# Varying a nanobody against a bacterial purine NTP pyrophosphatase

The target is a bacterial non-canonical purine NTP pyrophosphatase of the RdgB/HAM1 family.

Target sequence: MKKLLVATKNQGKLKEISYFLSDLPVKILSLSDIGIDYEFEEKGKTYKENSQSKAIFYAKKSGIAAIADDGGIEITALRGAPGIKSRRWVGEDSTDEKILDHMRKIAVKLPVNKRKAFFRTVISFALPTGKAWSSLGEVEGIIARKPHYKLLKGYPYRSFFYLPKIKKYYHESDLTEGEQKLYNHRYKAIQKLIPIIKREMKIEN

Starting nanobody (VHH): QLQLVESGGGLVQAGGSMRLSCAASRNIDDDIMGWHRQAPGKQRELVAKIQDNPFKYADSVKGRFTISRDNTKNTVYLQMNSLKVEDTAVYYCAALEVGKGNRYWGQGTQVTVSS

Structure prediction before any mutation:
């Protein structure tokens, strides 16, 4: 069975990406399972630069085709902040709790008509040769004034992200399978890459 | 490694209900768990799968079947309601070990739906 590396140390990303790839007839590996514990330093100015560089780096180092993800929340009233800095918005030592506390302050200050936000991600797939492909996934929502009562470990921003058309928070415990397909920004990015992954890894139908 | 043992299959009348259980030999909290089925003369097909909260169902069973898990018992369930004759199959529990990529199958349990 051919191998595909999911190149992230974030457990939430690992779980979600693995779930969306689980129908592929491939062996889905983590960095820890192949003995890679060194840190990749993100130096890019865009999601695409970061995810592509990461996928290429780990694919070359491991000799295994790799998937990487970079993304964030973009709050329009804050000129797209935090964007690429989502995980470090309140400092290099940002914990879920620190981010949640910051979001509580932001959420109460935003005017009712200036709550638009996006989750955006770029997923990149790379071969050990250095050849790579990328896809954007995005979802529009609003910053809710109050967070969802159940906080998602590893996903502090989703507790404040509301989807008005379906009247639900962007919280995996609330979304149906159909709603995941329509709204999940990471799902949408991965689905665009599935045909490319199948072609380049020579996976038969 | 991981052993999966299905139980709860048998004979049921159309319109009836049945619950399948899958006992795992280790903690499965991080695994993607699923149920597949194979009807006579057909290929094995996905019925339902689950991780923490995200779940997926085959179109043919939506609204009738529910996948769930009990983390304290390392057990996965398939609640099957409004059963139809076309639901007759051998039902297999499956696990995908996230990160290691290993895939495990149970031996299967027969479900027979009579009219």
């Amino acid at each position: 069975m051919k191998k595909l590396l999911v190149a992230t140390k974030n457990q939430g990303k690992l779980k979600e990406i693995s779930y969306f790839l689980s129908d592929l007839p491939v062996k889905i590996l983590s960095l820890s399972d192949i003995g890679i514990d060194y840190e990749f330093e993100e130096k890019g100015k865009t999601y695409k630069e970061n995810s592509q560089s990461k996928a290429i780096f780990y694919a070359k180092k491991s000799g295994i085709a790799a998937i990487a993800d970079d993304g964030g929340i973009e709050i329009t009233a804050l000129r797209g902040a935090p964007g690429i800095k989502s995980r470090r918005w309140v400092g290099e030592d940002s914990t879920d709790e620190k981010i949640l506390d910051h979001m509580r302050k932001i959420a109460v200050k935003l005017p009712v008509n200036k709550r638009k936000a996006f989750f955006r991600t770029v997923i990149s797939f790379a071969l050990p040769t250095g050849k790579a492909w990328s896809s954007l996934g995005e979802v529009e929502g609003i910053i809710a004034r109050k967070p969802h009562y159940k906080l998602l470990k590893g996903y502090p921003y989703r507790s404040f992200f509301y989807l008005p058309k379906i009247k639900k928070y962007y919280h995996e415990s609330d979304l149906t399978e159909g709603e995941q397909k329509l709204y999940n920004h990471r799902y949408k990015a991965i689905q665009k890459l599935i045909p490319i992954i199948k072609r380049e890894m020579k996976i038969e139908n | 490694q991981l052993q999966l043992v299905e139980s709860g299959g048998g004979l049921v009348q159309a319109g009836g209900s049945m619950r399948l259980s899958c006992a795992a030999s280790r903690n499965i909290d991080d695994d993607i768990m699923g149920w597949h089925r194979q009807a006579p003369g057909k290929q094995r097909e996905l019925v339902a799968k689950i991780q923490d909260n995200p779940f997926k169902y085959a179109d043919s069973v939506k609204g009738r079947f529910t996948i769930s898990r009990d983390n304290t018992k390392n057990t996965v369930y398939l609640q099957m309601n409004s059963l139809k004759v076309e639901d007759t199959a051998v039902y297999y529990c499956a696990a995908l070990e996230v990160g290691k990529g290993n895939r495990y199958w149970g031996q299967g349990t027969q479900v027979t739906v009579s009219s």

The site includes a helix bearing target K15, Y19 and S22, the adjacent D23, a strand and loop from K27 to S30, and a separate stretch around E172 and E177. Numbering is sequential along each chain and follows no antibody scheme.

All structures and binding effects here are computed and would need confirming by experiment. Each mutant is built on the incumbent, the best design so far, and compared with it. Mutated positions always belong to the nanobody.

## 1. K49->Y

Let's talk about K49->Y in CDR2. It is predicted to hurt binding greatly. K49 lies against target Y19, hydrogen-bonds to target S22 and forms a salt bridge with target D23. With tyrosine, the nanobody cannot be placed reliably on the target. Losing the positive charge and accommodating a rigid ring may both contribute, and K49 stays.

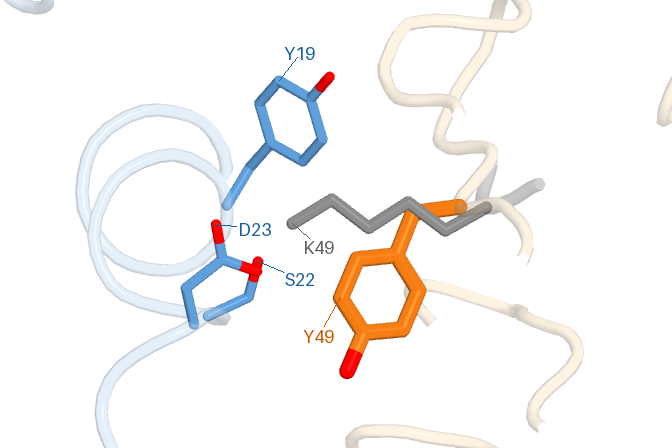
K49->Y beside target Y19, S22 and D23, with the old side chain gray, the new one orange and target residues blue. In every panel, a dashed line is a polar contact in that particular model; the text goes by what most predictions agree on, which may be fewer bonds.

## 2. Q51->L

Note that Q51->L in CDR2 is expected to strengthen the complex greatly. Glutamine rests against target K15 and Y19 and hydrogen-bonds to the backbone of that lysine. Leucine keeps both packing partners without the bond. Elsewhere, nanobody V98 gains contact with target K15, while nanobody N53 loses a hydrogen bond to target E172.

An aromatic ring and a lysine's hydrocarbon stem offer a largely nonpolar surface, which probably suits leucine better than a polar amide. This mutant becomes the incumbent.

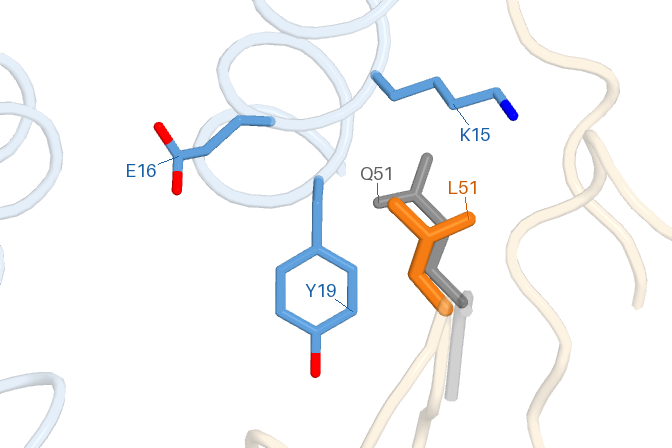
Q51->L with target K15, E16 and Y19.

## 3. K56->H

With K56->H in CDR2, the predicted interface is about as good as the incumbent's. Lysine forms a salt bridge with target D23 and leans on target E177. Histidine still touches E177 and adds a hydrogen bond to it, but gives up the bridge. One polar interaction may offset the other, and K56 is retained.

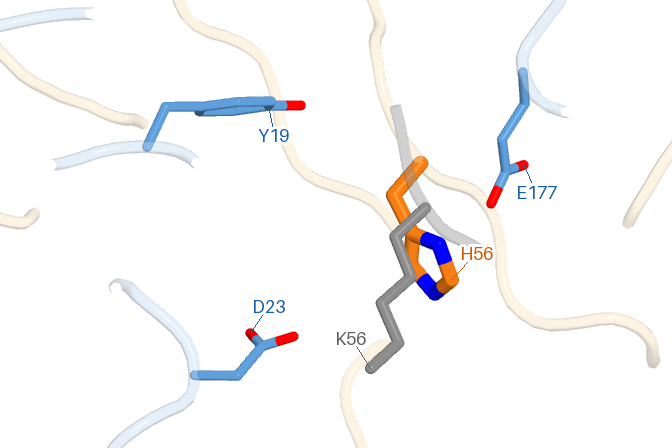
K56->H with target Y19, D23 and E177.

## 4. G99->R

Let's turn to G99->R in CDR3. It hurts predicted binding severely. G99 makes a backbone-to-backbone hydrogen bond with target S30, whereas the mutant has no dependable bound arrangement. Such a close approach of the main chains may leave little room for arginine, so the incumbent stands.

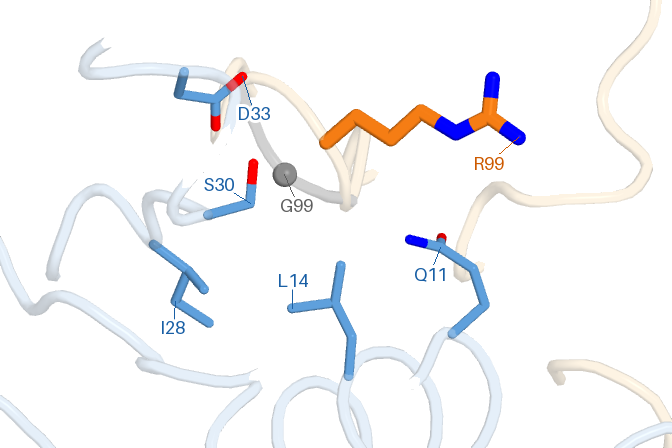
G99->R near target L14, I28, S30 and D33.

## 5. G101->A

G101->A, also in CDR3, is expected to weaken the complex greatly. The glycine backbone hydrogen-bonds to that of target I28, in the strand, and with alanine no trustworthy complex emerges. Even a methyl group may crowd this pairing, or the loop may need a bend that glycine adopts most easily. G101 stays.

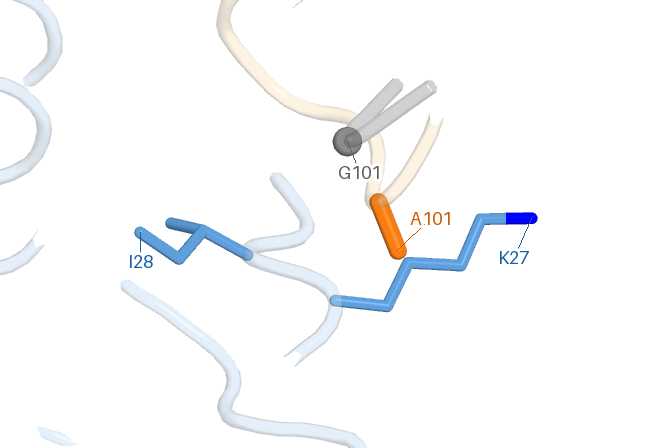
G101->A laid onto the earlier design's pose, beside target K27 and I28.

## 6. N53->G

For N53->G in CDR2, the modelled interface is better than the incumbent's. Asparagine hydrogen-bonds to the backbone of target E172, while glycine only grazes target S173. These contacts do not explain the gain, though glycine may let the loop turn with less strain. The mutation is carried forward alongside L51.

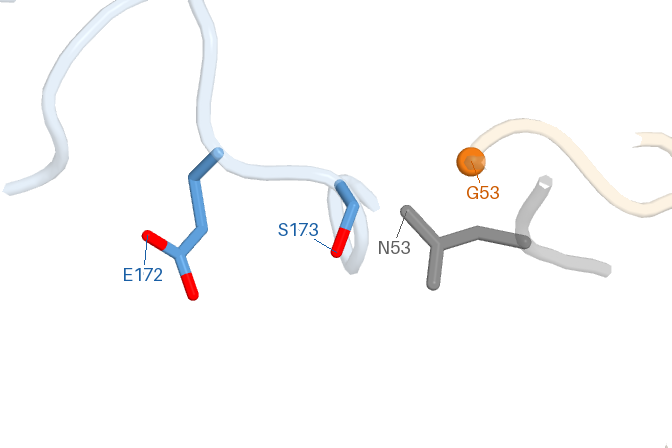
N53->G with target E172 and S173.

## 7. K100->T

Let's talk about K100->T in CDR3. It leaves predicted binding about the same. Both residues sit against target D33, and the mutant loses a hydrogen bond from nanobody R103 to the backbone of target V26. The lysine's charge seems to add little despite its acidic neighbor. The incumbent keeps K100.

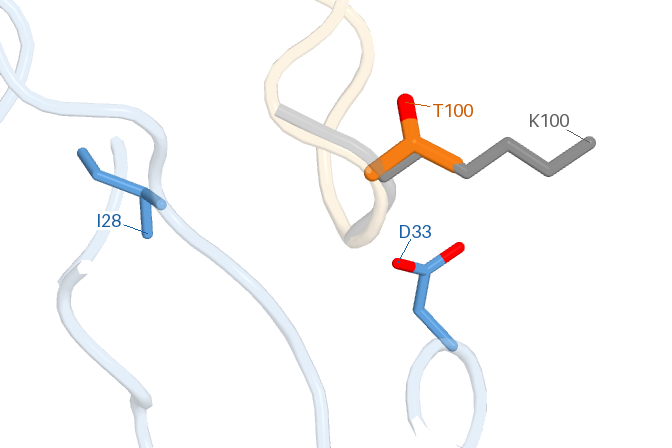
K100->T with target I28 and D33.

## 8. R103->L

Note that R103->L in CDR3 is expected to weaken the complex sharply. Arginine hydrogen-bonds to the backbone at target S22, L24 and V26. The leucine mutant's position on the target is uncertain, plausibly because its shorter, nonpolar side chain cannot donate those bonds. R103 remains.

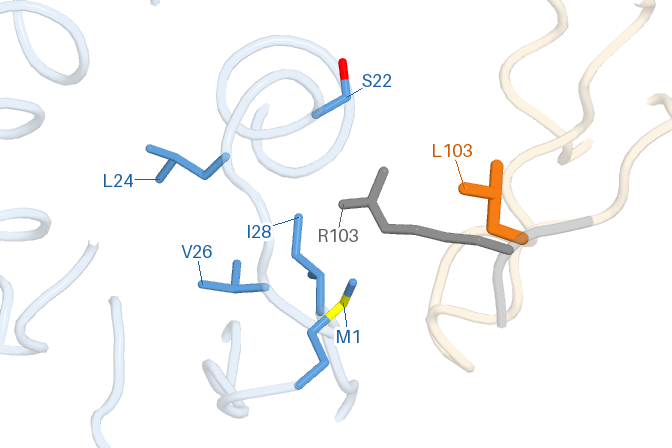
R103->L near target S22, L24 and V26.

## 9. G99->Y

With G99->Y, the predicted interface is far worse than the incumbent's. Glycine hydrogen-bonds through its backbone to target S30, but the tyrosine mutant settles into no convincing placement. An uncharged ring fares as poorly as arginine, which suggests that charge alone is not the problem. The mutation is dropped.

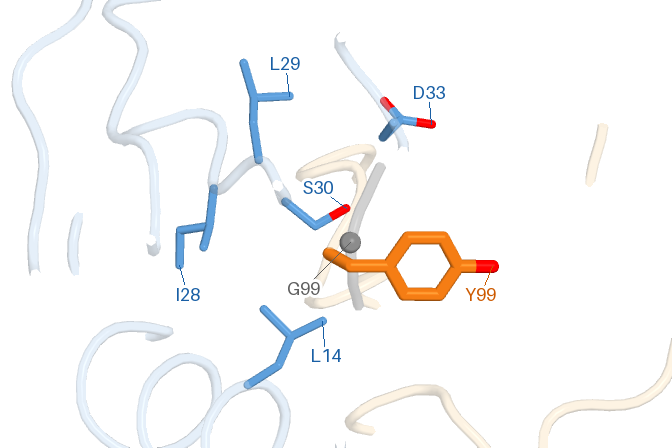
G99->Y laid onto the earlier design's pose, near target I28, L29, S30 and D33.

## 10. G99->L

Let's consider G99->L. It is predicted to hurt binding badly. The incumbent's backbone link to target S30 gives way to a complex too uncertain to interpret. Leucine might seem a match for nearby target L14 and I28, but nonpolar character apparently cannot make up for losing glycine, which stays.

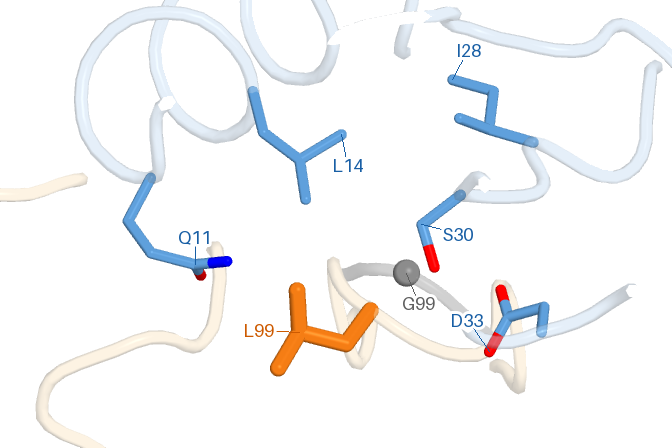
G99->L near target Q11, L14, I28 and S30.

## 11. G99->N

G99->N is expected to weaken the complex greatly. Asparagine is smaller, polar and often able to replace glycine in turns, yet it yields no reliable counterpart to glycine's pairing with target S30. The varied replacements together suggest a need for minimal size or backbone freedom. The incumbent is unchanged.

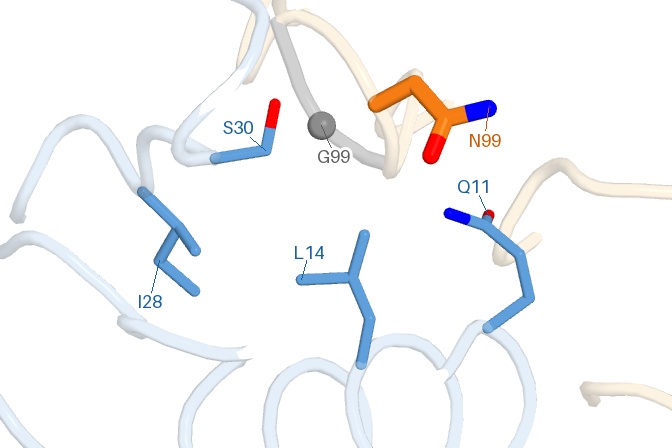
G99->N with target Q11, L14, I28 and S30.

## 12. D52->Y

For D52->Y in CDR2, the computed interface is far worse than the incumbent's. Aspartate forms a salt bridge with target K15, and the tyrosine mutant has no well-defined binding mode. Loss of the charge pair is a likely cause, though added bulk could also matter. D52 is kept.

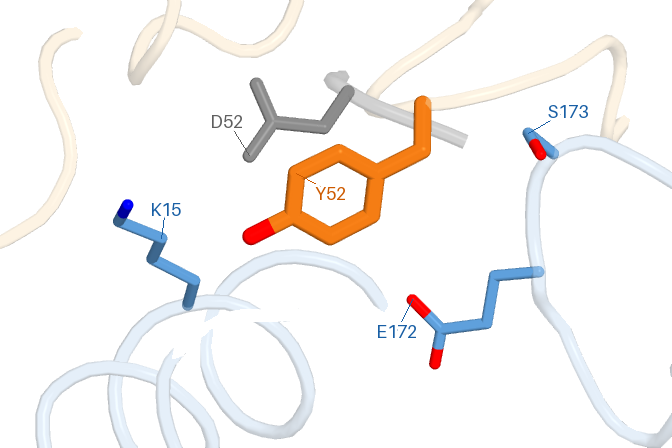
D52->Y with target K15, E172 and S173.

## 13. P54->F

Let's talk about P54->F in CDR2. It is predicted to help binding. Proline touches target Y19 and hydrogen-bonds to it through the backbone. Phenylalanine lacks that bond but nestles among target E16, Y19, F20, E172 and Q180.

Elsewhere, the backbone of nanobody D29 gains a hydrogen bond to target K15. Nanobody I32 loses contact with target S18, and nanobody K49 loses its hydrogen bonds with target Y19. The ring's broader packing probably outweighs these losses, and this mutant becomes the incumbent.

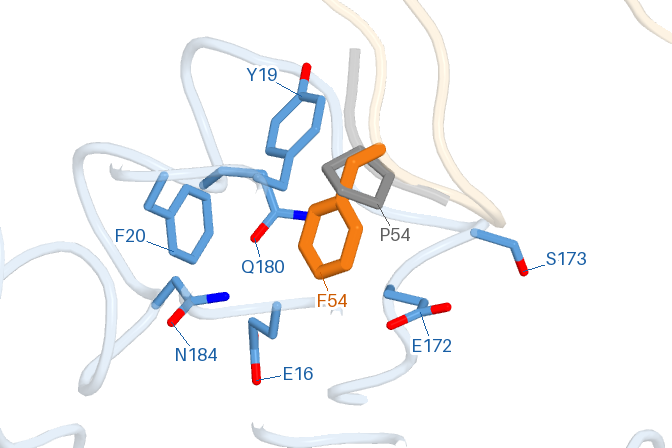
P54->F among target E16, Y19, F20, E172 and Q180.

## 14. F54->R

Note that F54->R is expected to leave the complex about as strong. Arginine keeps contact with target E16 and Y19, gives up the ring's other packing, and forms salt bridges with target E16 and E172.

Nanobody I32 regains target S18, and nanobody G99 and R103 add hydrogen bonds to target S30 and L24, respectively. The bond from nanobody D29 to target K15 disappears. This patch is both aromatic and acidic, so charge pairing may substitute for packing. F54 stays.

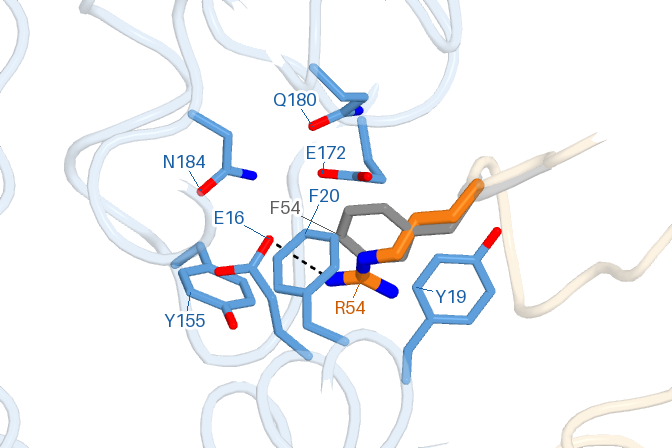
F54->R among target E16, Y19, F20 and E172.

## 15. G101->Y

With G101->Y, the modelled interface is far worse than the incumbent's. Glycine pairs with the backbone of target I28, while the mutant finds no credible fit. Since alanine also fares poorly, the trouble probably lies in having any side chain here. G101 is retained.

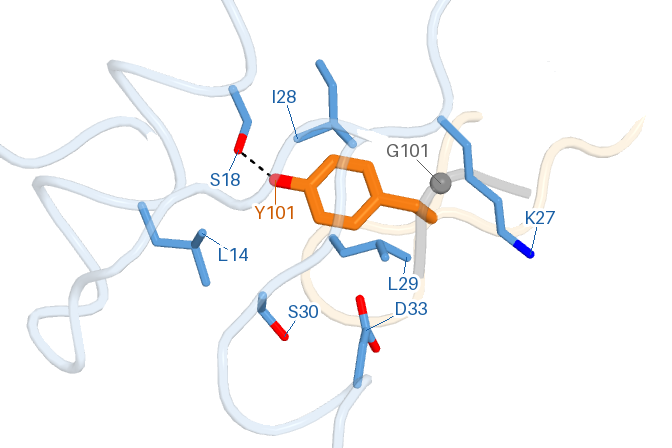
G101->Y near target K27, I28, L29 and S30.

## 16. G101->V

Let's look at G101->V. It is predicted to hurt binding greatly. Valine usually suits strands, but the mutant's placement is too doubtful to show whether the backbone bond to target I28 survives. Crowding or restricted backbone angles would fit all the replacements tried here. The incumbent stands.

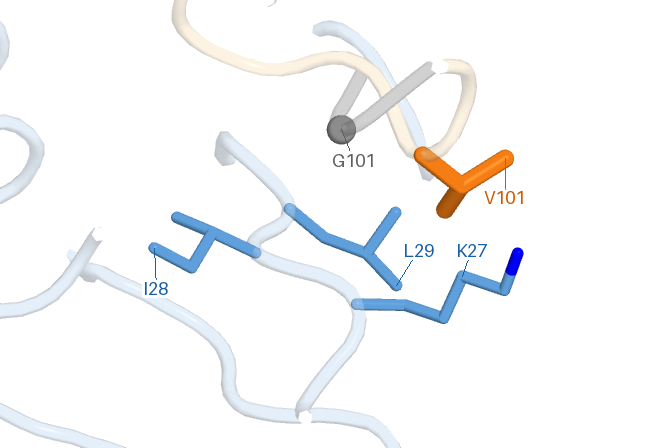
G101->V with target K27, I28 and L29.

## 17. Y57->L

For Y57->L in CDR2, the predicted interface is about equal to the incumbent's. Tyrosine and leucine each only brush target E177, suggesting a peripheral position where the ring contributes little. Y57 stays.

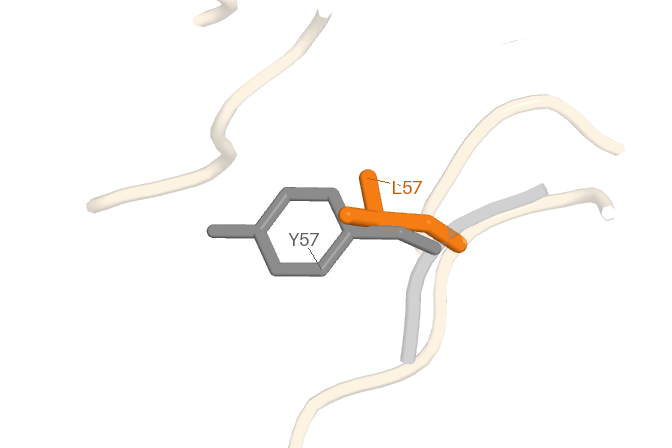
Y57->L, with no target residue close enough to be drawn.

## What this target wants from a binder

The best design combines Q51->L, N53->G and P54->F. It is predicted to bind far better than the start, and its interface is modelled with confidence.

Final sequence: QLQLVESGGGLVQAGGSMRLSCAASRNIDDDIMGWHRQAPGKQRELVAKILDGFFKYADSVKGRFTISRDNTKNTVYLQMNSLKVEDTAVYYCAALEVGKGNRYWGQGTQVTVSS

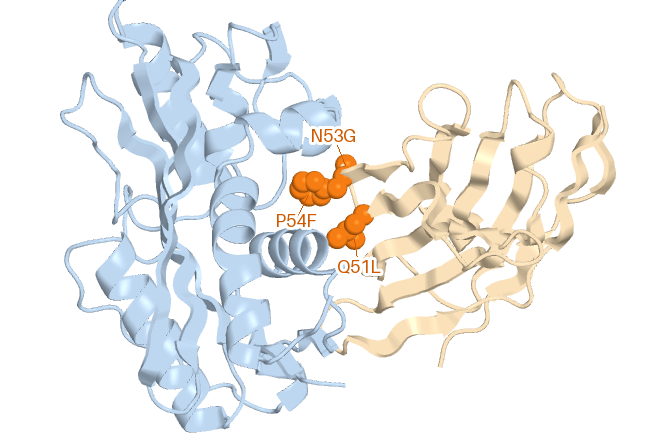
The whole final complex, with the target pale blue, the nanobody pale orange and side chains that differ from the start as orange spheres.

Along the target's helix, the predictions favor nonpolar packing flanked by complementary charges. Nanobody L51 covers target K15 and Y19, nanobody D30 and D52 pair with target K15, and nanobody K49 pairs with target D23. Position 54 does well with a large side chain reaching target E16 and E172, either phenylalanine or arginine, and glycine is preferred to asparagine at 53.

Along the target's strand and the loop after it, the predictions favor glycine at nanobody positions 99 and 101, whose backbones bond to target S30 and I28. Arginine is strongly preferred to leucine at 103, although its hydrogen bonds are absent from the final model, leaving the reason uncertain.

Nanobody positions 56, 57 and 100 tolerate the substitutions tried. The changes to avoid, by these predictions, are adding side chains at 99 or 101 and trading the charged residues at 49, 52 or 103 for bulky neutral ones.